Changing a minibinder against an Adhaeribacter DUF4920 protein

The surface that this binder covered on its target, a DUF4920 domain-containing protein from Adhaeribacter, was made of strands, neighbouring loops and a short stretch of helix. The strands offered phenylalanine, methionine and valine side chains among charged ones, and one loop carried a run of acidic residues.

The target sequence was: MKKILYSTLAVGFLAFAACNKTETQTENTTIEKTKTTAEAGNSYGEKISPDGAIPAAELKSKMAAQDSLEVKITGQIDEVCQNKGCWVTFNMPDGKPMRVMFGEDDFFVPKDVSGKTAIVDGTAFREVVSVDEQRHYLEDAGKPKAEIEAITTPDTTLVFVAKGIIIQNN

The starting minibinder, 68 residues long, was: QSYPFSLVRMQRLAKKLSYEFGIKYDPDDAFDVMSLFKSRAKNGTDEERERLFEEFREEYKKLLRRKQ

This is the structural model for those sequences.
């Protein structure tokens, strides 16, 4: 029965049996090379040029009435996915952070990049969240009935799907 | 219709279906089902992507029924 272990044994593998002995050991003990690793990982996903990016703050006006726009933008990272780095959010002038997805787990970023400036190349989409959906989300969050009932208009937000990202060290 | 658009459409549909079934939206469930369609979403024609969207709807409904 245990051969399904592999799922378990394979699991054990992940620990990197490896953990500190093999490939890893080299690394963690003596010298601080961690800084080098952080600096070496500036670009993720498809290689993109930093040239021609517009500020994320201008994105909504650049989209105008379009439902989507292929565009390169620069902005400040707010949150980073702490599970595996598969998305970030960008600060936006309206206070509604914009989610930036890296495809469907097509690539990942380091988890410690909050606050850094980044350039993303990809496609922006306008998403409309209906009154019913907004209320449902608040109900799921356990919000008071009065707050839920205050939602009376659709909310329009932006979502971005990036093919590549450059994270600047600032 | 492009790959990024297909991803956004599937994610929106998963949220909508979760709401309609009275089940809290779980992004991990959405990504799990979306992964079944990743290659077709990435490489398909517009017509193939429309068929894919309907198949995603039915697969996601199956997931939600199992959670009921």
């Amino acid at each position: 029965m245990k051969k399904i272990l592999y799922s378990t044994l394979a699991v054990g593998f992940l620990a990197f049996a490896a953990c500190n002995k093999t490939e890893t050991q080299t690394e963690n003990t003596t010298i601080e090379k961690t800084k080098t690793t952080a600096e070496a990982g500036n670009s993720y996903g498809e290689k993109i040029s930093p040239d021609g990016a517009i500020p994320a703050a201008e994105l909504k006006s650049k989209m105008a009435a379009q439902d989507s726009l292929e565009v390169k933008i620069t902005g400040q990272i707010d949150e980073v996915c702490q599970n595996k780095g598969c998305w970030v959010t960008f600060n936006m002038p309206d206070g509604k952070p914009m989610r930036v997805m890296f495809g469907e787990d097509d690539f990942f970023v380091p988890k410690d990049v909050s606050g850094k400036t980044a350039i993303v190349d990809g496609t922006a989409f306008r998403e409309v969240v209906s009154v019913d959906e907004q209320r449902h989300y608040l109900e799921d969050a356990g919000k008071p009935k009065a707050e839920i009932e205050a939602i009376t208009t659709p909310d329009t937000t932006l979502v971005f799907v990036a093919k590549g990202i450059i994270i600047q060290n600032n | 219709q492009s790959y990024p658009f297909s991803l956004v459409r599937m994610q929106r549909l998963a949220k909508k279906l979760s709401y309609e079934f009275g089940i809290k939206y779980d992004p991990d469930d959405a990504f799990d089902v979306m992964s079944l369609f990743k290659s077709r979403a990435k490489n398909g024609t517009d017509e193939e992507r429309e068929r894919l969207f309907e198949e995603f709807r039915e697969e996601y409904k199956k997931l939600l029924r199992r959670k009921q």

Nothing was measured in a laboratory; all structures and effects on binding were computed predictions.

In the starting model, the binder's first helix supplied most of the interface. Its P4, F5 and V8 gathered around target F125, while Y3 reached the acidic loop, as did K38 from the second helix. Each mutant was made from the best design so far and compared with it.

The first mutant carried S39A, at a second-helix serine that had no stable contact with the target. It ranked lower than the start. It could not be placed reliably on the target, and the contacts offered no explanation.

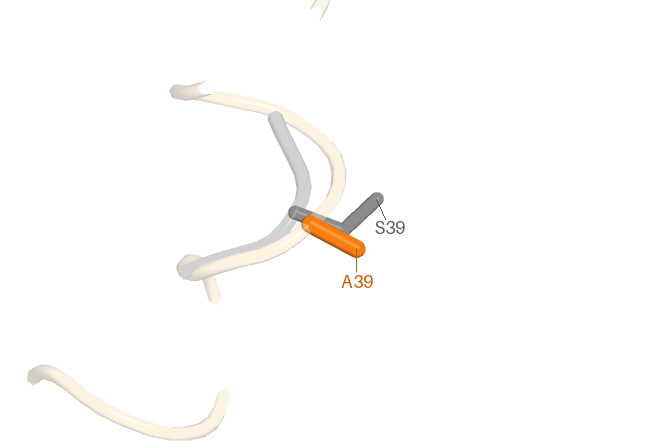
S39A is overlaid on the earlier pose, with the old side chain gray and the new one orange; target residues, blue in these close-ups, are too distant to appear here. The close-ups each come from a single predicted structure, whose polar contacts are dashed; the text goes by what most predictions agree on, which may be fewer bonds.

F5E replaced a first-helix phenylalanine that rested against target F125. The ranking was essentially unchanged, and the change was not kept. Glutamate also lay against F125, suggesting that its methylene groups could stand in for the aromatic ring.

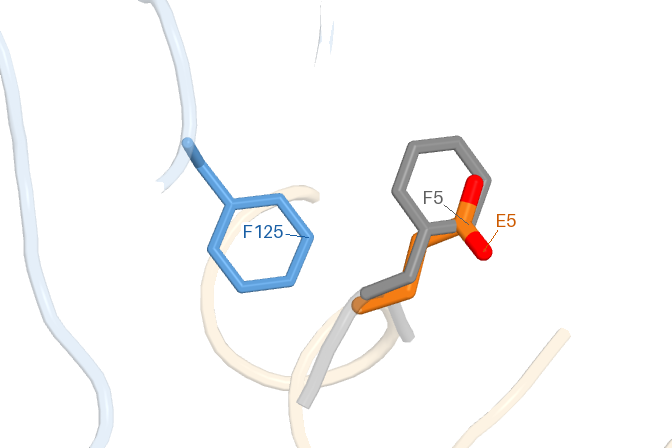
F5E is shown with target F125.

F31L/K42R altered two second-helix residues: F31 grazed target E104, and K42 grazed target D106. This mutant was a poorer predicted binder. No dependable bound arrangement emerged, and the effects of the two changes could not be separated.

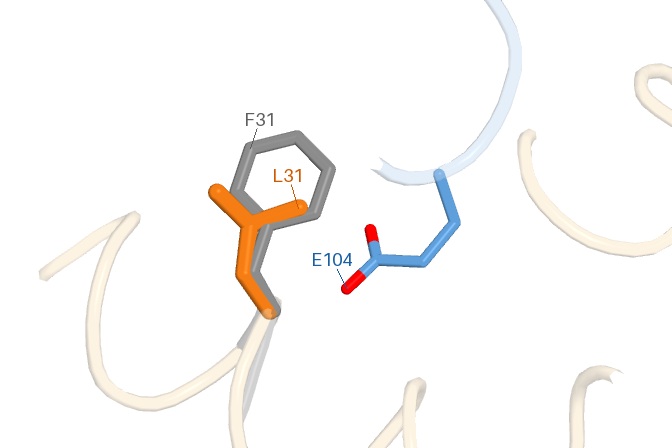
F31L is overlaid on the earlier pose beside target E104.

Y3R exchanged a first-helix tyrosine that lay against target D106 and hydrogen-bonded to both D106 and the backbone of target E104. The mutant ranked lower. Its placement was uncertain, but a positive charge near the acidic loop apparently did not make up for the tyrosine's shape and hydrogen bonds.

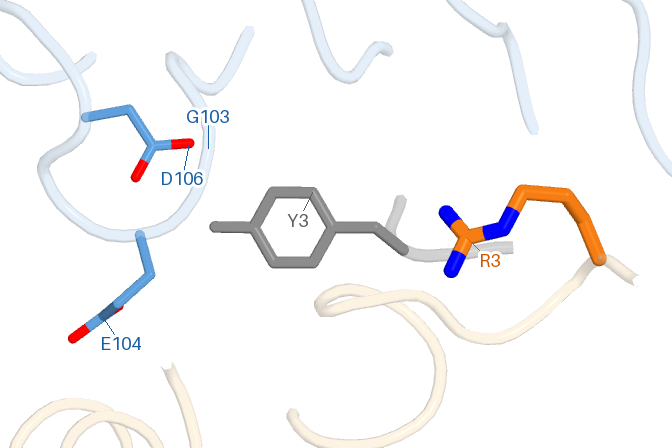
Y3R is overlaid on the earlier pose with target G103, E104 and D106.

In R12Y, the outgoing first-helix arginine had hydrogen-bonded to the backbone of target R126 and leaned on target E127. The result was expected to be a weaker binder. The complex was poorly defined; a flexible, positive side chain plausibly suited that backbone and its acidic neighbour better than a neutral ring.

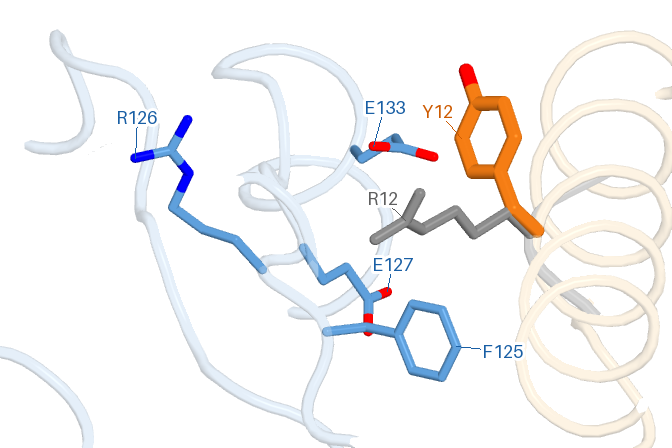
R12Y is overlaid on the earlier pose near target F125, R126, E127 and E133.

L7S put serine in place of a first-helix leucine that contacted target G103 and E104. It ranked below the starting design. No reliable pose was found, and the small polar side chain may have left space unfilled at the interface or within the binder.

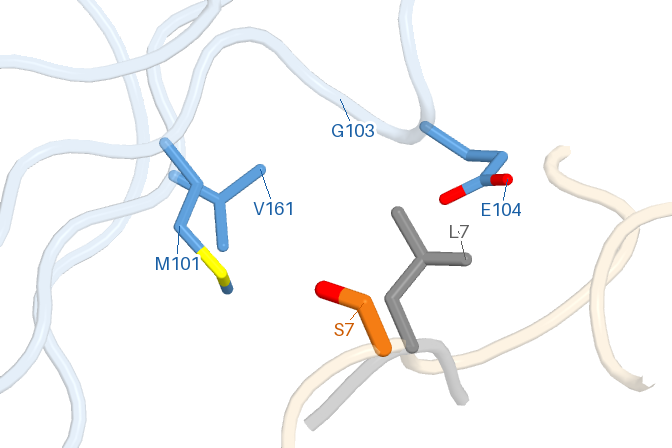
L7S is overlaid on the earlier pose among target M101, G103, E104 and V161.

R12H/S35P changed the arginine beside target R126 and E127 again, along with a second-helix serine that brushed target E104. The pair gave a poorer predicted binder, with no clear position on the target. Histidine lacks arginine's reach and proline tends to disrupt a helix, so either could have been responsible.

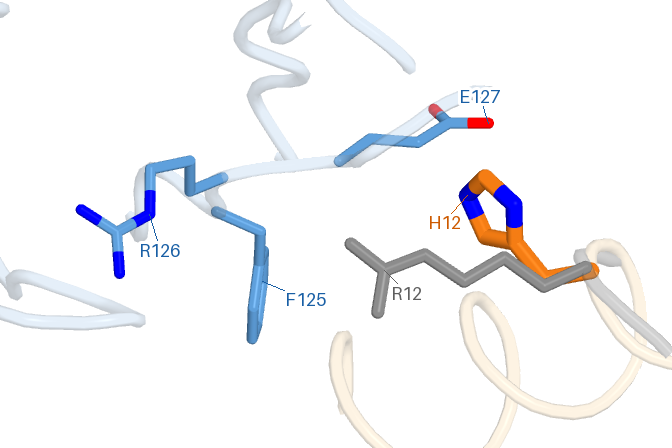
R12H is overlaid on the earlier pose with target F125, R126 and E127.

P4I replaced the proline near the start of the first helix, which sat against target F125 and V161. This mutant ranked lower. Its contacts could not be assigned with confidence, though the compact proline ring may have fitted that hydrophobic patch better than branched isoleucine.

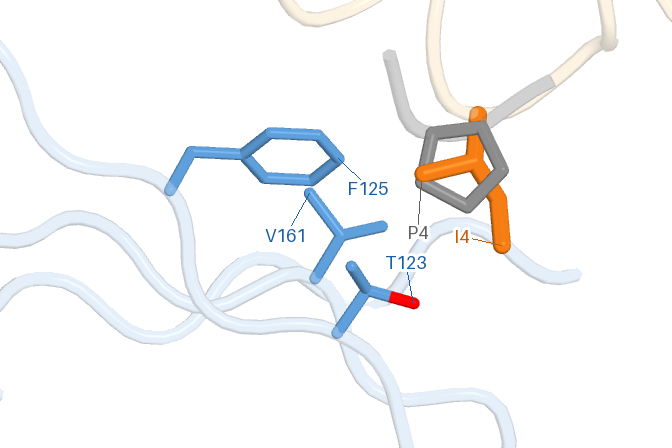
P4I is shown with target T123, F125 and V161.

F31N put asparagine at the second-helix position where phenylalanine had only skimmed target E104. It ranked higher and became the best design so far. N31 settled against target C86, and binder D32 gained a salt bridge with target K84. A small polar residue probably let the helix engage this loop. The hydrophobic leucine tried earlier had brought no such benefit, although it came with another change.

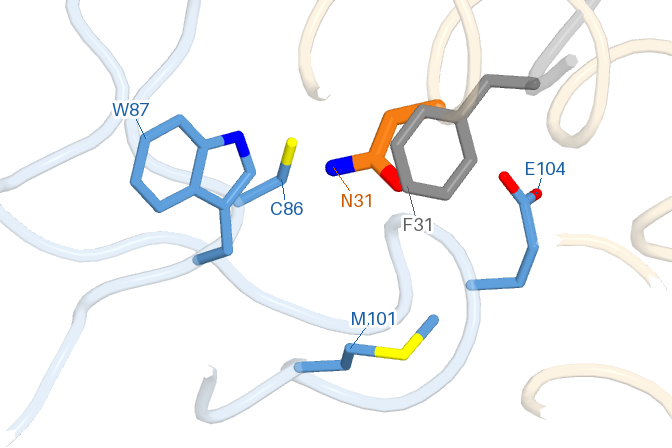
F31N is shown with target C86, W87, M101 and E104.

With N31 in place, Q11D changed a first-helix glutamine in faint contact with target R99, M101 and V159. The mutant was a far better predicted binder and was carried forward. D11 rested on target M101, and binder V8 gained contacts with target E127 and V159. Binder Y3 traded its hydrogen bonds to target E104 and D106 for one to the backbone of target G103, from which binder L7 drew back. The shorter side chain may have helped the helix reseat. Its charge might also have suited nearby R99, but no salt bridge appeared.

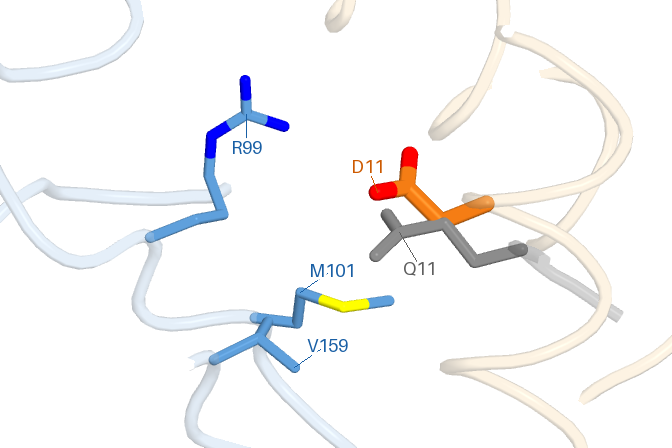
Q11D is shown with target R99, M101 and V159.

P4I was then made in the F31N/Q11D background, where the proline still met target F125 and V161. This time it ranked far lower. Again the binder could not be placed reliably, strengthening the inference that proline's shape or backbone rigidity mattered here.

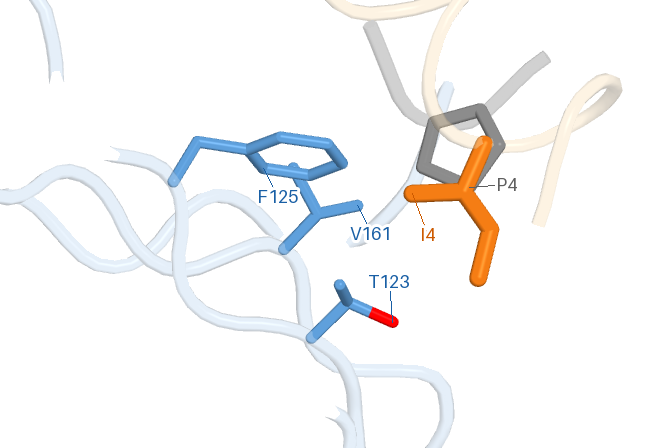
P4I is shown beside target T123, F125 and V161.

P27F/A41L changed two second-helix residues, of which P27 contacted target W87 and R99 and A41 had no consistent partner. It was about as good a predicted binder as the best design so far and was not kept. F27 held both contacts and added target M101, while L41 stayed unengaged. The binder shifted: its Y3 returned to its original hydrogen bonds, V8 left target V159 and D11 left M101. The gains and losses may have cancelled.

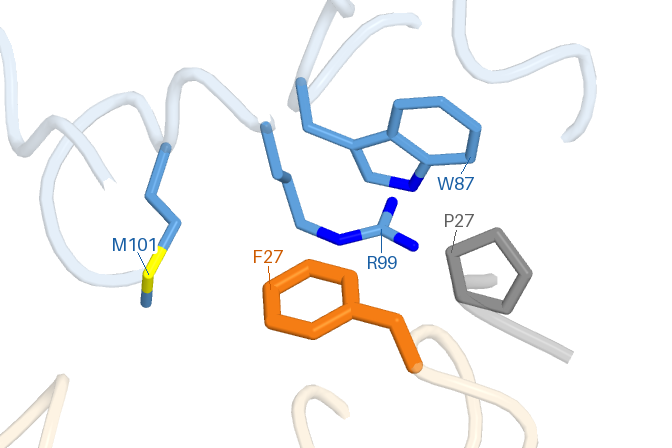
P27F is shown with target W87, R99 and M101.

L7A/Y25F shortened a leucine that now lightly touched target M101, F102, G103 and V161, and removed the hydroxyl from a loop tyrosine hydrogen-bonded to target R99. This mutant was expected to be a much weaker binder, and its pose was uncertain. Lost leucine bulk would fit the earlier L7S result, but the missing hydroxyl could also have contributed.

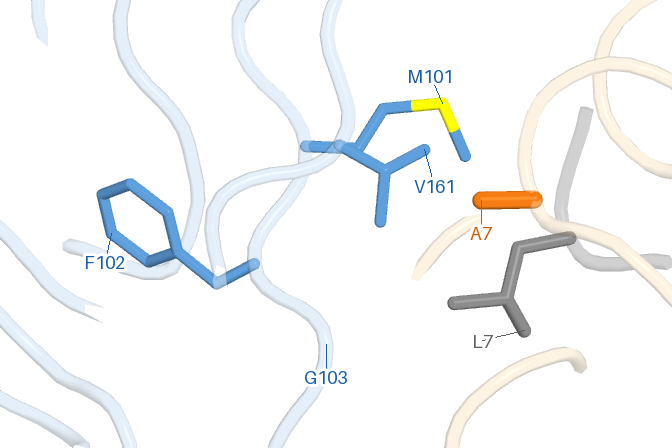
L7A is overlaid on the earlier pose with target M101, F102, G103 and V161.

F5E/D11Y replaced the first-helix residues lying against target F125 and M101, respectively. The mutant ranked higher, and both changes were kept. E5 preserved the F125 contact, while Y11 spread across target R99, M101 and V159. Binder R12 gained a hydrogen bond to the backbone of target R126, binder K15 a salt bridge with target E127, and binder K38 a contact with target D105. Binder V8 lost its contact with E127, and binder Y25 its hydrogen bond to R99.

Since F5E alone had been neutral, the broad tyrosine ring was the likelier cause, although D11Y was never tested alone. Aspartate and tyrosine both met M101 more closely than glutamine had, so that contact may have mattered more than size or charge.

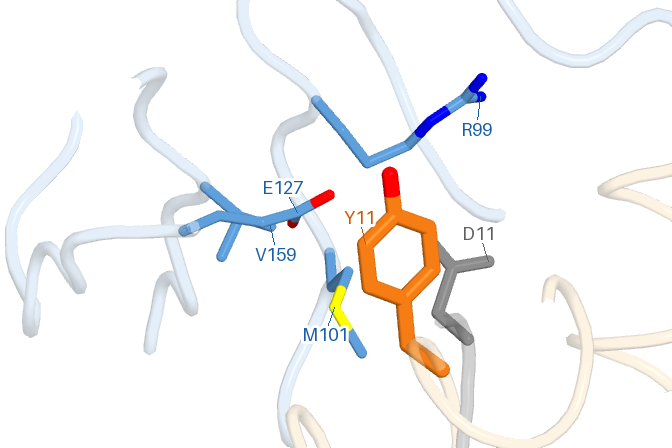
D11Y is shown with target R99, M101, E127 and V159.

S35E replaced the second-helix serine that now just reached target D105. It ranked far below the best design so far. E35 found no lasting partner and the binder moved, losing the hydrogen bond from Y3 to target G103 and the contacts of V8 with target V159 and Y11 with target R99. Repulsion between glutamate and the acidic loop was a plausible cause.

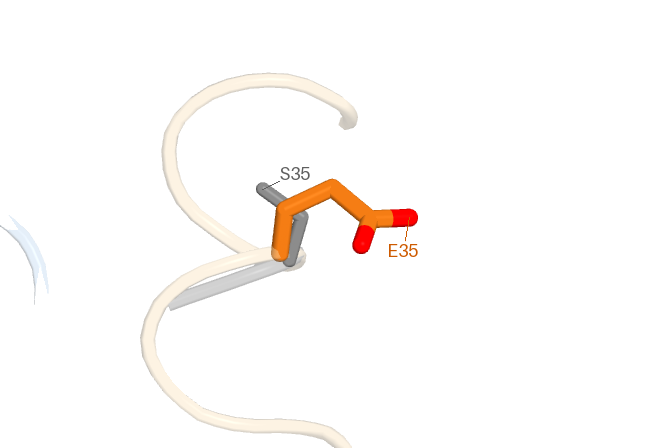
S35E is shown with the old binder overlaid on the new pose and no target residue near enough to draw.

D28E lengthened a second-helix aspartate that contacted target N83 and hydrogen-bonded to target W87. The mutant was a far poorer predicted binder. E28 touched target C81, N83 and W87, but hydrogen-bonded to the backbone of target Q82 instead of W87, and binder M34 lost contact with target M101. One extra methylene group probably spoiled a precise fit, even though the side chain reached more neighbours.

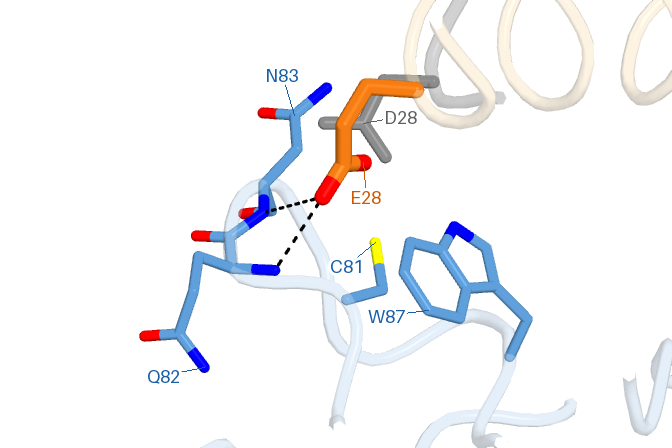
D28E is shown with target C81, Q82, N83 and W87.

The best design overall carried F5E/Q11Y/F31N relative to the start. It ranked far higher than the starting design, and its interface was predicted with confidence.

Its sequence was: QSYPESLVRMYRLAKKLSYEFGIKYDPDDANDVMSLFKSRAKNGTDEERERLFEEFREEYKKLLRRKQ

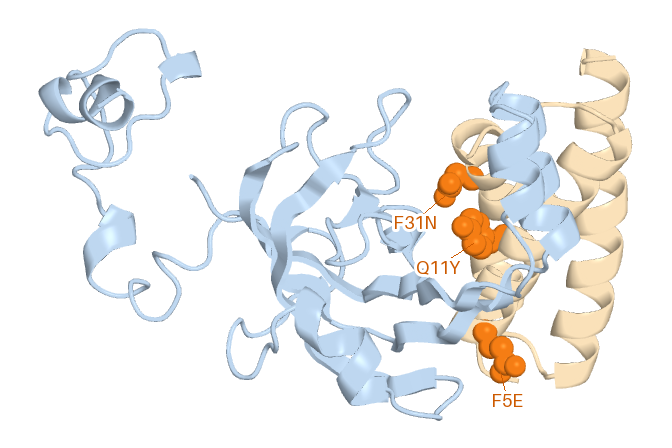
The final complex is shown with the target pale blue, the binder pale orange and the side chains of F5E/Q11Y/F31N as orange spheres.

Along the first helix, the predictions favored covering the target's hydrophobic strand residues: binder P4 against F125 and V161, binder V8 against F125 and V159, and a residue at position 11 that met M101, with tyrosine in the best design. Position 5 accepted phenylalanine or glutamate. Polar contacts flanked this patch, from binder Y3 and R12 to the target's backbone and from binder K15 to target E127.

Along the second helix, they favored short polar side chains, D28 and N31, against the target loop bearing N83, C86 and W87, with proline or phenylalanine tolerated at position 27. Binder M34 covered target M101, and the positive K38 and K42 faced the acidic loop. The predictions argued against isoleucine at binder position 4, arginine at 3, a small residue at 7, a ring at 12, a longer acid at 28, glutamate at 35 and, for no evident reason, alanine at 39.